Scientist: The target is a Methanosarcinaceae protein containing a formylmethanofuran dehydrogenase subunit E domain. Its site combines helices and loops rich in methionine, and the binder is a nanobody.

Target: MVTEISLNTICGHTTKVIATKEGKNTRIHIDTTCEKLKKWGTDFDMEMKDLMGGSETVLAQKTDKAPLTPTCFVPTTVMNACWLENGMISKNLAREMGKMEIIFDKLE

Starting binder: EVQLVESGGGLVQPGGSLTLSCAASGFTVSSHPSAWYRQAPGKKRELVAGIMSDGDTFYMDSVKGRFTISRDNAKNSVYLQMNSLRAEDTAVYYCATVIYYINGEKKQLDLYMLWGQGTLVTVSS

The predicted pose of the binder on its target:
């Protein structure tokens, strides 16, 4: 089973997050043109404890060592991909929705 | 509607045991990951143990070998068996479940972390 999520964000980089369940862990691979993400790390495992969030997750630890722009969606995208691979979000509902997006309704 | 209610907290001597219960209502607990967290006074809330929907469990190092998380699907409940209790285990314990469902008429996804109110465990002579 696999989850692939492409990001279409204002930063202009091409980024795809690929999550694969491997035993109790979820393997993450990030295909990206962003050099900050390459330093942050594009290949790592998420353990079951990391799926619950908080300051002790591997995502928080990676960000402490290699900060990302605060508006970067990749850490949240990784978590969503892991939740999909672990049945915490229904893949059928995700297919029906097709996408998540931020909509700029009013900028004056 | 959807609710988690913890029980089983109390005063116990070091080396003693307690069983915490988390009763779920309004949803089927076995369809979702559940976890126990704890928060001591002046400390951040910390993860203790979890159980995934497929039944896989995990434990933080501070409780491994002493605590056991389990689930009873017939009672729609999650449990934390705490053995060999220590003073540092004193905390308010919270049950949490990651839940979602479609709001059927509007087909909206309701996705959130559901928390109980907590139950106090005091380990003291």
């Amino acid at each position: 089973m696999v989850t692939e999520i492409s990001l279409n964000t204002i930063c202009g980089h091409t980024t795809k997050v690929i999550a694969t369940k491997e035993g109790k862990n979820t393997r993450i691979h990030i295909d990206t043109t962003c050099e900050k993400l390459k330093k942050w790390g594009t290949d790592f495992d998420m353990e079951m404890k990391d799926l619950m969030g908080g300051s002790e997750t591997v995502l928080a630890q990676k960000t402490d060592k290699a900060p990302l722009t605060p508006t970067c969606f990749v850490p949240t995208t990784v978590m969503n991909a892991c939740w999909l691979e672990n049945g915490m979000i229904s893949k059928n509902l995700a297919r029906e929705m097709g996408k998540m997006e931020i909509i700029f309704d009013k900028l004056e | 509607e959807v609710q988690l209610v913890e029980s089983g907290g109390g005063l116990v001597q070091p080396g003693g045991s307690l069983t915490l219960s988390c009763a779920a209502s309004g949803f089927t607990v076995s369809s979702h990951p559940s976890a126990w967290y704890r928060q001591a006074p002046g400390k951040k809330r910390e993860l203790v143990a979890g159980i995934m929907s497929d039944g896989d469990t995990f434990y933080m190092d501070s409780v491994k070998g002493r605590f056991t998380i389990s689930r009873d699907n017939a009672k729609n409940s999650v449990y934390l068996q705490m053995n060999s209790l220590r003073a540092e285990d004193t905390a308010v314990y919270y049950c949490a479940t990651v839940i979602y469902y479609i709001n059927g008429e509007k087909k909206q996804l309701d996705l959130y972390m559901l928390w109980g109110q907590g139950t106090l465990v005091t380990v003291s002579s």

Colleague: Numbering is sequential along each chain, without an antibody scheme. The binder's CDR2 and nearby framework cover target M48, K49 and M52, while CDR3 meets target W83, M88, I89, S90 and L93. Every structure and binding outcome here is computed rather than measured.

Scientist: Round 1 is Y101->P/G104->P/L111->I, in CDR3. Only L111 has steady contacts, with target W83 and I89. Does this reduce the binder's hold?

Colleague: No, the predicted hold is about the same, so the starting design remains the baseline, our best so far. I111 keeps target I89 but loses W83, and neither proline settles against the target.

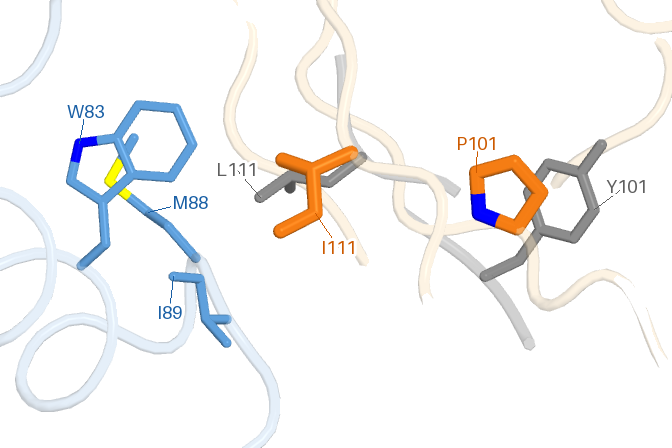
L111->I and Y101->P are shown with target W83, M88 and I89, with old side chains gray, new ones orange and target residues blue. These views use one predicted model apiece and draw its polar contacts as dashes; the description keeps to bonds found in a majority of the models.

Scientist: Round 2 is D56->N/F58->S/I102->L. In CDR2, D56 touches target K24 and M48, and F58 covers M48, K49 and M52. In CDR3, I102 meets target L93. Tell me if this compromises binding.

Colleague: Yes, predicted binding is far worse. The binder cannot be placed reliably, so new contacts are unknown. Losing the F58 ring is a plausible cause, but it isn't isolated.

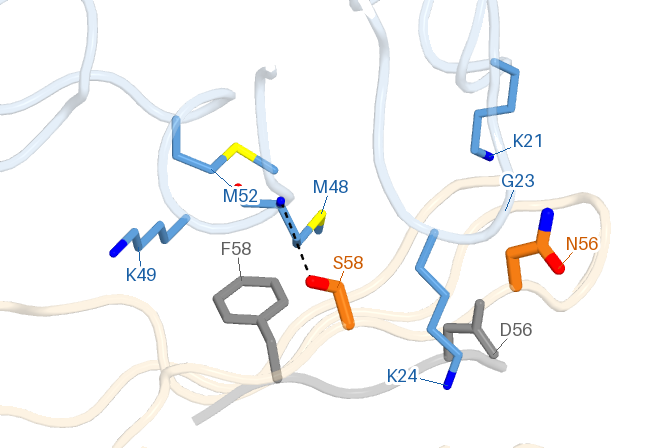
F58->S and D56->N with target K24, M48, K49 and M52.

Scientist: Round 3 is F58->Y/Y100->T/I102->L, changing two of those positions plus CDR3's Y100, which lies against target M88, I89 and S90. Claim: this binds better than the baseline. Agree or disagree?

Colleague: Disagree; it is predicted to bind worse. No trustworthy arrangement emerges, and the three effects can't be separated.

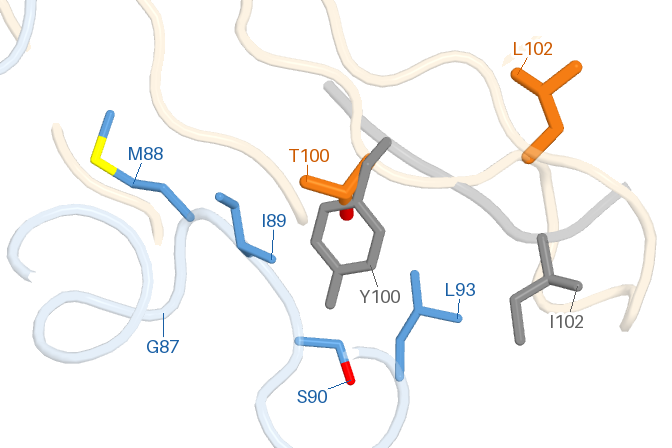
Y100->T and I102->L with target M88, I89, S90 and L93.

Scientist: Round 4 is P33->A/S53->K/I102->E. CDR1's P33 rests on target M88, CDR2's S53 has no steady partner, and I102 meets target L93. Is the effect on affinity positive, negative or null?

Colleague: Positive in the prediction, making this the baseline. A33 grazes target M52 and M88, K53 stays free, and E102 hydrogen-bonds to target S90. A carboxylate suits that polar partner, though no single mutation can take the credit.

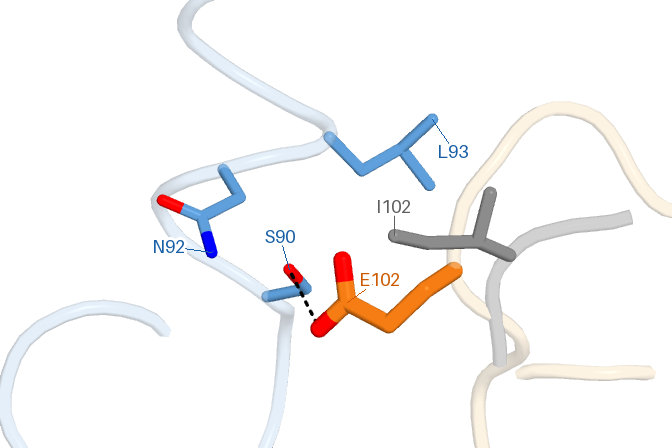
I102->E with target S90, N92 and L93, the old binder overlaid on the new pose.

Scientist: Round 5 is K107->Q, at a CDR3 position without steady target contact. Gain, loss or no change?

Colleague: Essentially no predicted change, so it isn't kept. Glutamine finds no partner either, suggesting this charge matters little.

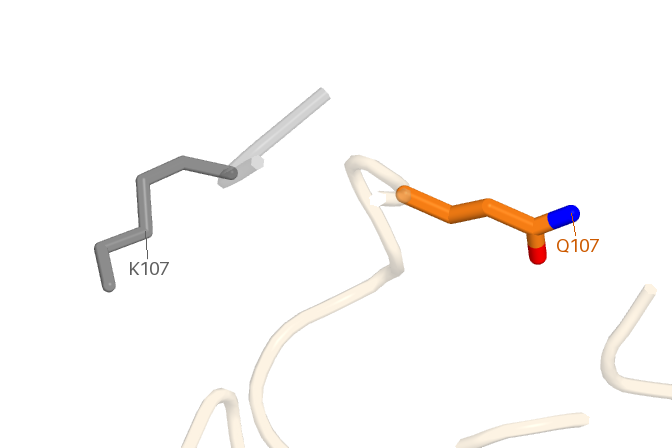
K107->Q, with the old binder overlaid on the new pose.

Scientist: Round 6 is I99->L/Y100->H/Y101->I, in CDR3. I99 has no lasting contact, Y100 meets target M88, I89 and S90, and Y101 brushes L93. Estimate whether this improves, impairs or maintains binding.

Colleague: It is expected to maintain it, and the baseline stands. H100 only skims target G87 and M88, while L99 and I101 hold nothing steadily. The packing of Y100 may be dispensable.

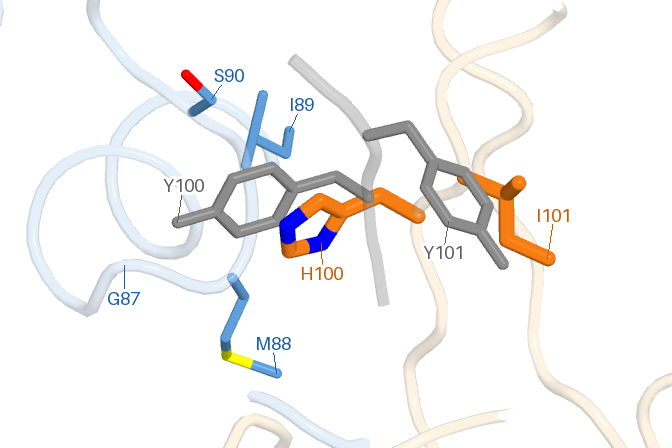
Y100->H and Y101->I with target G87, M88, I89 and S90.

Scientist: Round 7 is F58->L alone, replacing the ring over target M48, K49 and M52. Does that loosen the hold?

Colleague: Yes, the modelled hold is reduced. Leucine reaches only target M48, and framework M60 loses target K49. A broad, flat ring probably spans the methionines and the lysine's hydrocarbon stem in a way the smaller leucine cannot.

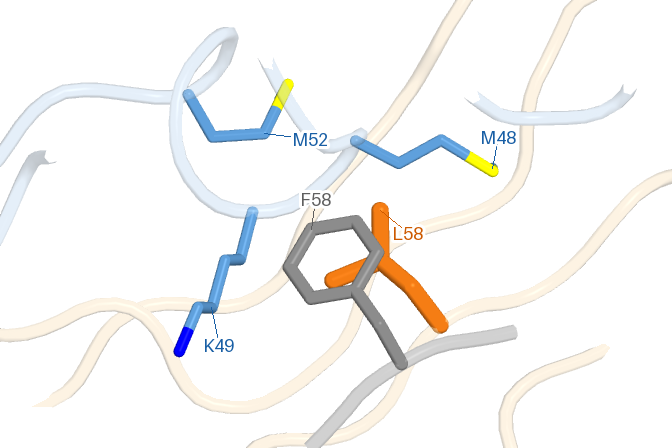
F58->L with target M48, K49 and M52.

Scientist: Round 8 is Y101->P, removing a tyrosine that brushes target L93. Tell me if binding suffers.

Colleague: It doesn't; predicted binding strengthens, and this becomes the baseline. P101 only grazes target S90, so contacts hardly explain it. Proline restricts the backbone and may steady CDR3. It brings no gain in round 1, but the background and accompanying mutations differ there.

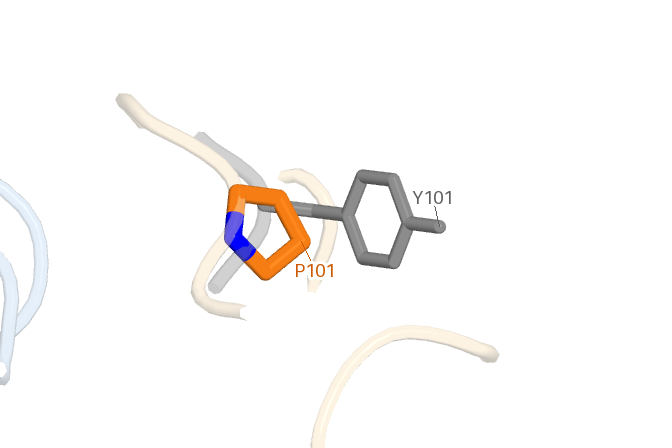
Y101->P in the binder.

Scientist: Round 9 is I99->L alone, where isoleucine has no steady target partner. Suppose I call this a better binder. Do you agree?

Colleague: No, it is computed to be about equal, so I99 stays. Leucine doesn't engage the target either, which fits a neutral exchange of similar side chains.

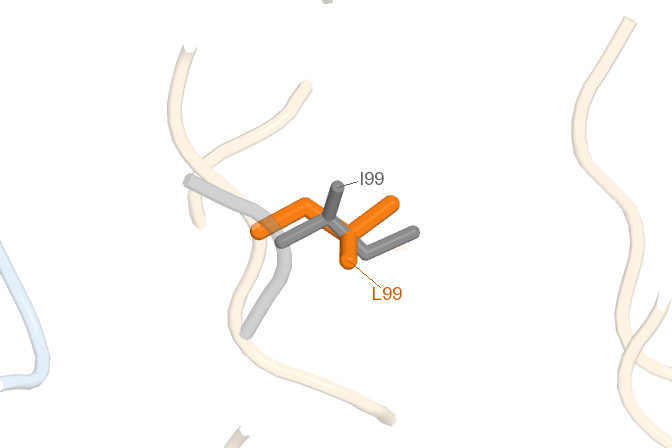
I99->L in the binder.

Scientist: Round 10 is H32->F/K53->S/Y100->S. CDR1's H32 lacks steady contact, K53 now grazes target G87, and Y100 rests on target I89 and S90. Is the effect positive, negative or null?

Colleague: Roughly null for predicted affinity, leaving the baseline unchanged. F32 stays free and S53 skims target N86. S100 keeps target I89 and hydrogen-bonds to the S90 backbone. The mutations could each be neutral or could offset one another.

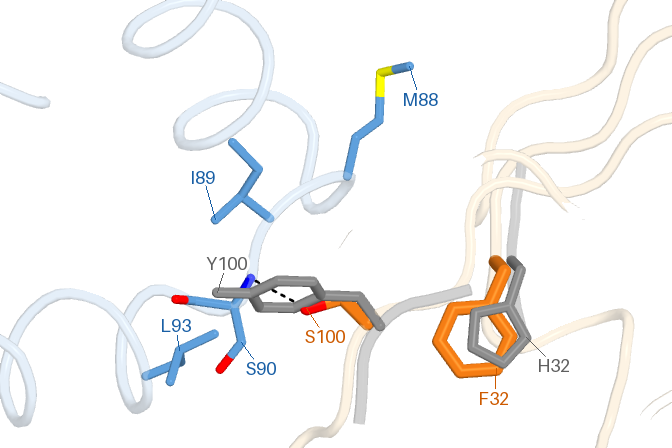
Y100->S and H32->F with target M88, I89, S90 and L93.

Scientist: Round 11 is K53->E/Y100->L/N103->D. K53 and Y100 have those same contacts, and CDR3's N103 leans on target N92. Gain, loss or no change?

Colleague: A predicted loss. E53 still grazes target G87, and D103 adds a hydrogen bond to N92. L100 shifts from target I89 and S90 to M88, while binder A33 loses its packing against M88. That rearrangement or the added negative charge may be responsible.

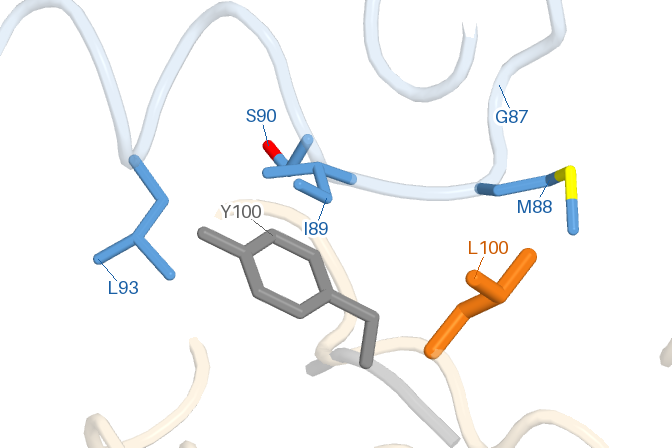
Y100->L with target G87, M88, I89 and S90.

Scientist: Round 12 is Y100->H alone, replacing the tyrosine on target I89 and S90. Would you estimate improved, impaired or maintained binding?

Colleague: Maintained, by prediction, so it isn't adopted. Histidine lies against target M88, I89 and S90, apparently doing about as much as the larger ring.

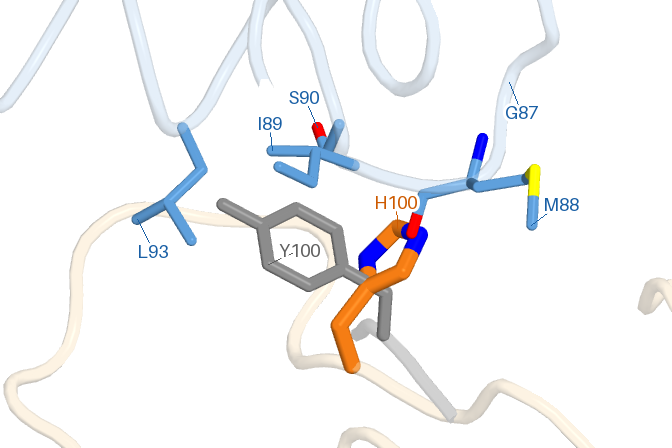
Y100->H with target M88, I89 and S90.

Scientist: Round 13 is A35->I in CDR1, where alanine just reaches target M52. Does it weaken the hold?

Colleague: Yes, the predicted hold weakens. Isoleucine presses against target M52, but framework Y37 loses its hydrogen bond to that residue's backbone, and binder A33 loses target M88. The branched bulk probably pushes neighboring contacts apart.

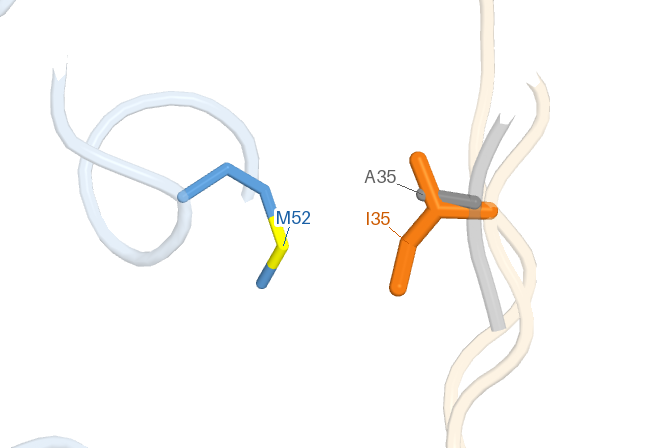
A35->I with target M52.

Scientist: Round 14 is F58->H/V98->L/E102->K. F58 covers target M48, K49 and M52, CDR3's V98 meets target W83 and M88, and E102 currently has no steady partner. Tell me if this compromises binding.

Colleague: Yes, severely in the prediction, with no dependable structure to inspect. A more polar ring at 58, crowding at 98 or charge reversal at 102 could each contribute.

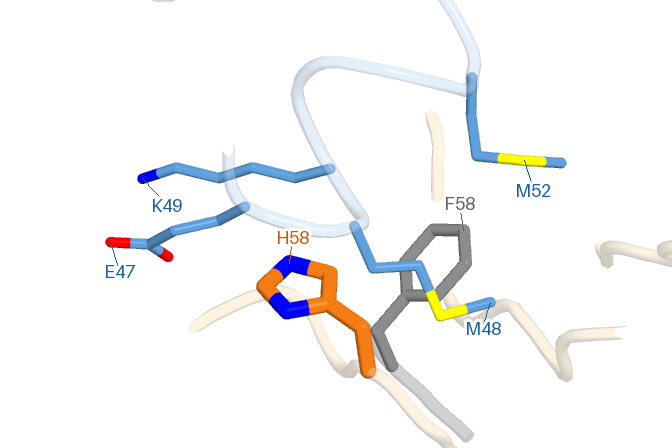
F58->H with target E47, M48, K49 and M52.

Scientist: Round 15 is Y100->S alone, removing the ring from target I89 and S90. Claim: this beats the baseline. Agree or disagree?

Colleague: Agree, it is predicted to bind better and becomes the baseline. Serine retains target I89 and hydrogen-bonds to the S90 backbone. Its short reach probably places the hydroxyl where tyrosine's cannot sit. The same bond appears in round 10, suggesting the other mutations there cancel its benefit.

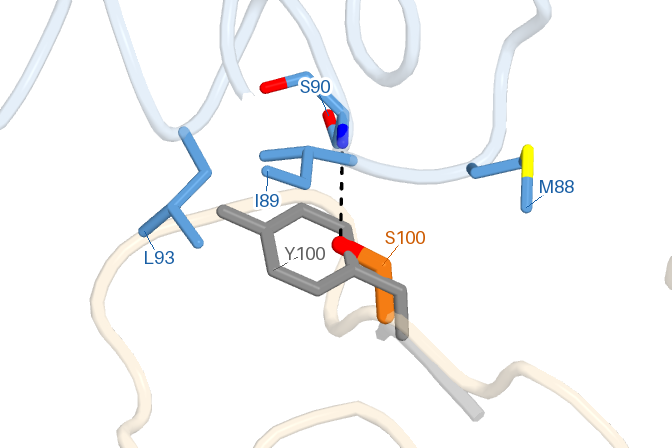
Y100->S with target M88, I89, S90 and L93.

Scientist: Round 16 is D54->G/I99->L/D110->L, the first in CDR2 and the others in CDR3. None contacts the target steadily. Positive, negative or null for affinity?

Colleague: About null as computed, so none carries forward. Binder L111 gains contact with target I89, but the new residues find no partners, which may be why little changes.

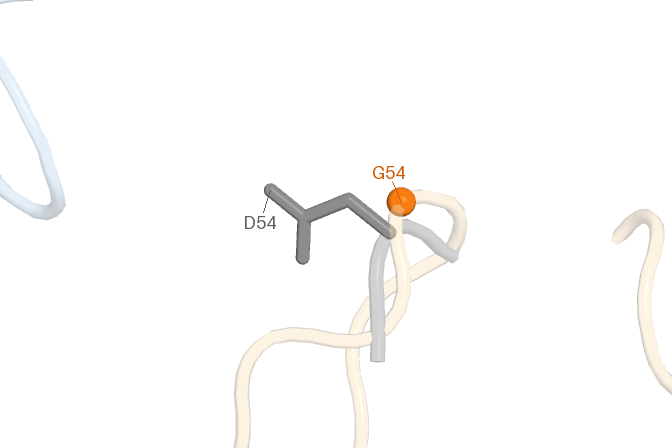
D54->G in the binder.

Scientist: Round 17 is D56->P/P101->Y/E102->D. D56 touches target K24 and M48. In this baseline, P101 sits against target L93 and E102 hydrogen-bonds to S90. Gain, loss or no change?

Colleague: A loss in modelled binding. P56 keeps only target M48, Y101 merely brushes S90 and L93, and D102 preserves the S90 bond. The binder's G104 backbone also loses its hydrogen bond to target E96. Undoing the proline at 101 plausibly contributes, given round 8, but the other mutations may too.

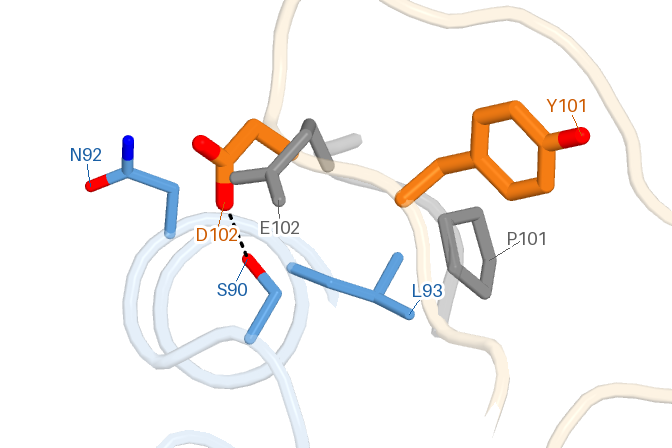
E102->D and P101->Y with target S90, N92 and L93.

Scientist: Round 18 is N103->W, where asparagine lightly touches target L93 and E96. Estimate whether binding improves, declines or holds.

Colleague: It is expected to hold about level, so N103 stays. Tryptophan spreads across target L93, E96 and M97, but binder G104 loses its bond to E96. The added packing may just repay that cost.

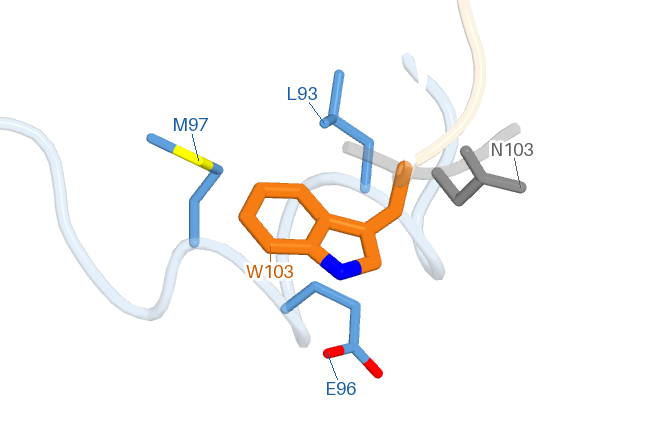
N103->W with target L93, E96 and M97.

Scientist: Round 19 is G104->P, replacing the glycine whose backbone bonds to target E96. Does that reduce the hold?

Colleague: No, the predicted hold is much the same, and the baseline stands. Proline lacks the amide hydrogen for that bond, but it nestles against target L93, E96 and M97, probably an even trade.

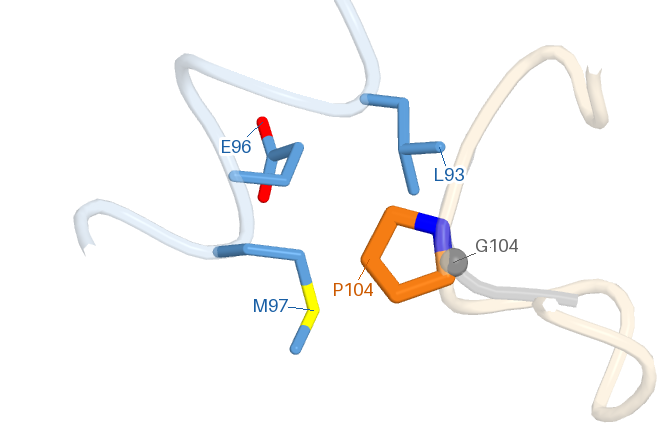
G104->P with target L93, E96 and M97.

Scientist: Which design is best overall?

Colleague: The one from round 15, carrying P33->A/S53->K/Y100->S/Y101->P/I102->E. It is predicted to bind far better than the start, with moderate confidence in its interface.

Final binder: EVQLVESGGGLVQPGGSLTLSCAASGFTVSSHASAWYRQAPGKKRELVAGIMKDGDTFYMDSVKGRFTISRDNAKNSVYLQMNSLRAEDTAVYYCATVISPENGEKKQLDLYMLWGQGTLVTVSS

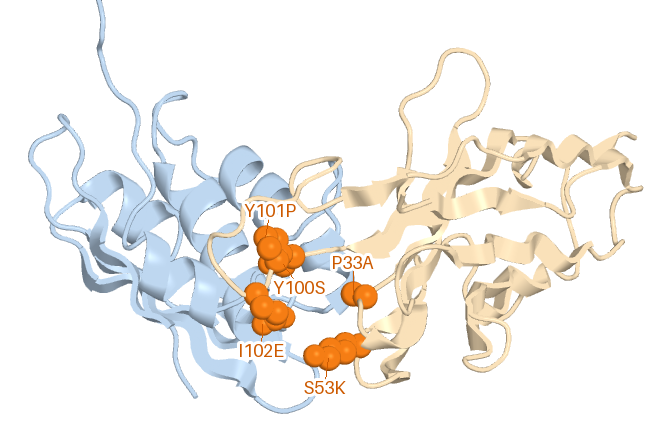
The final complex, with the target pale blue, the binder pale orange and side chains that differ from the start as orange spheres.

Scientist: What does this target want from a binder?

Colleague: The predictions favor broad nonpolar cover over target M48, K49 and M52, with phenylalanine at binder position 58. Every variant replacing it fares worse, though only leucine is tried alone. Binder L47, M52, D56 and M60 share that patch, and Y37 bonds to the target M52 backbone. Nearby, binder V98 and M113 cover target W83, with V98 also reaching M88.

Around target I89, S90 and L93, they favor a small hydrogen-bonding serine at binder position 100 and a rigid proline at 101, each supported by a single mutation. Glutamate at 102 also bonds to target S90, though its benefit is never separated from those of binder A33 and K53.

They argue against bulk at binder position 35, where alanine appears to leave room for the Y37 bond, and against giving up the F58 ring. Extra packing from 103 or 104 brings no predicted gain when it costs the backbone hydrogen bond to target E96.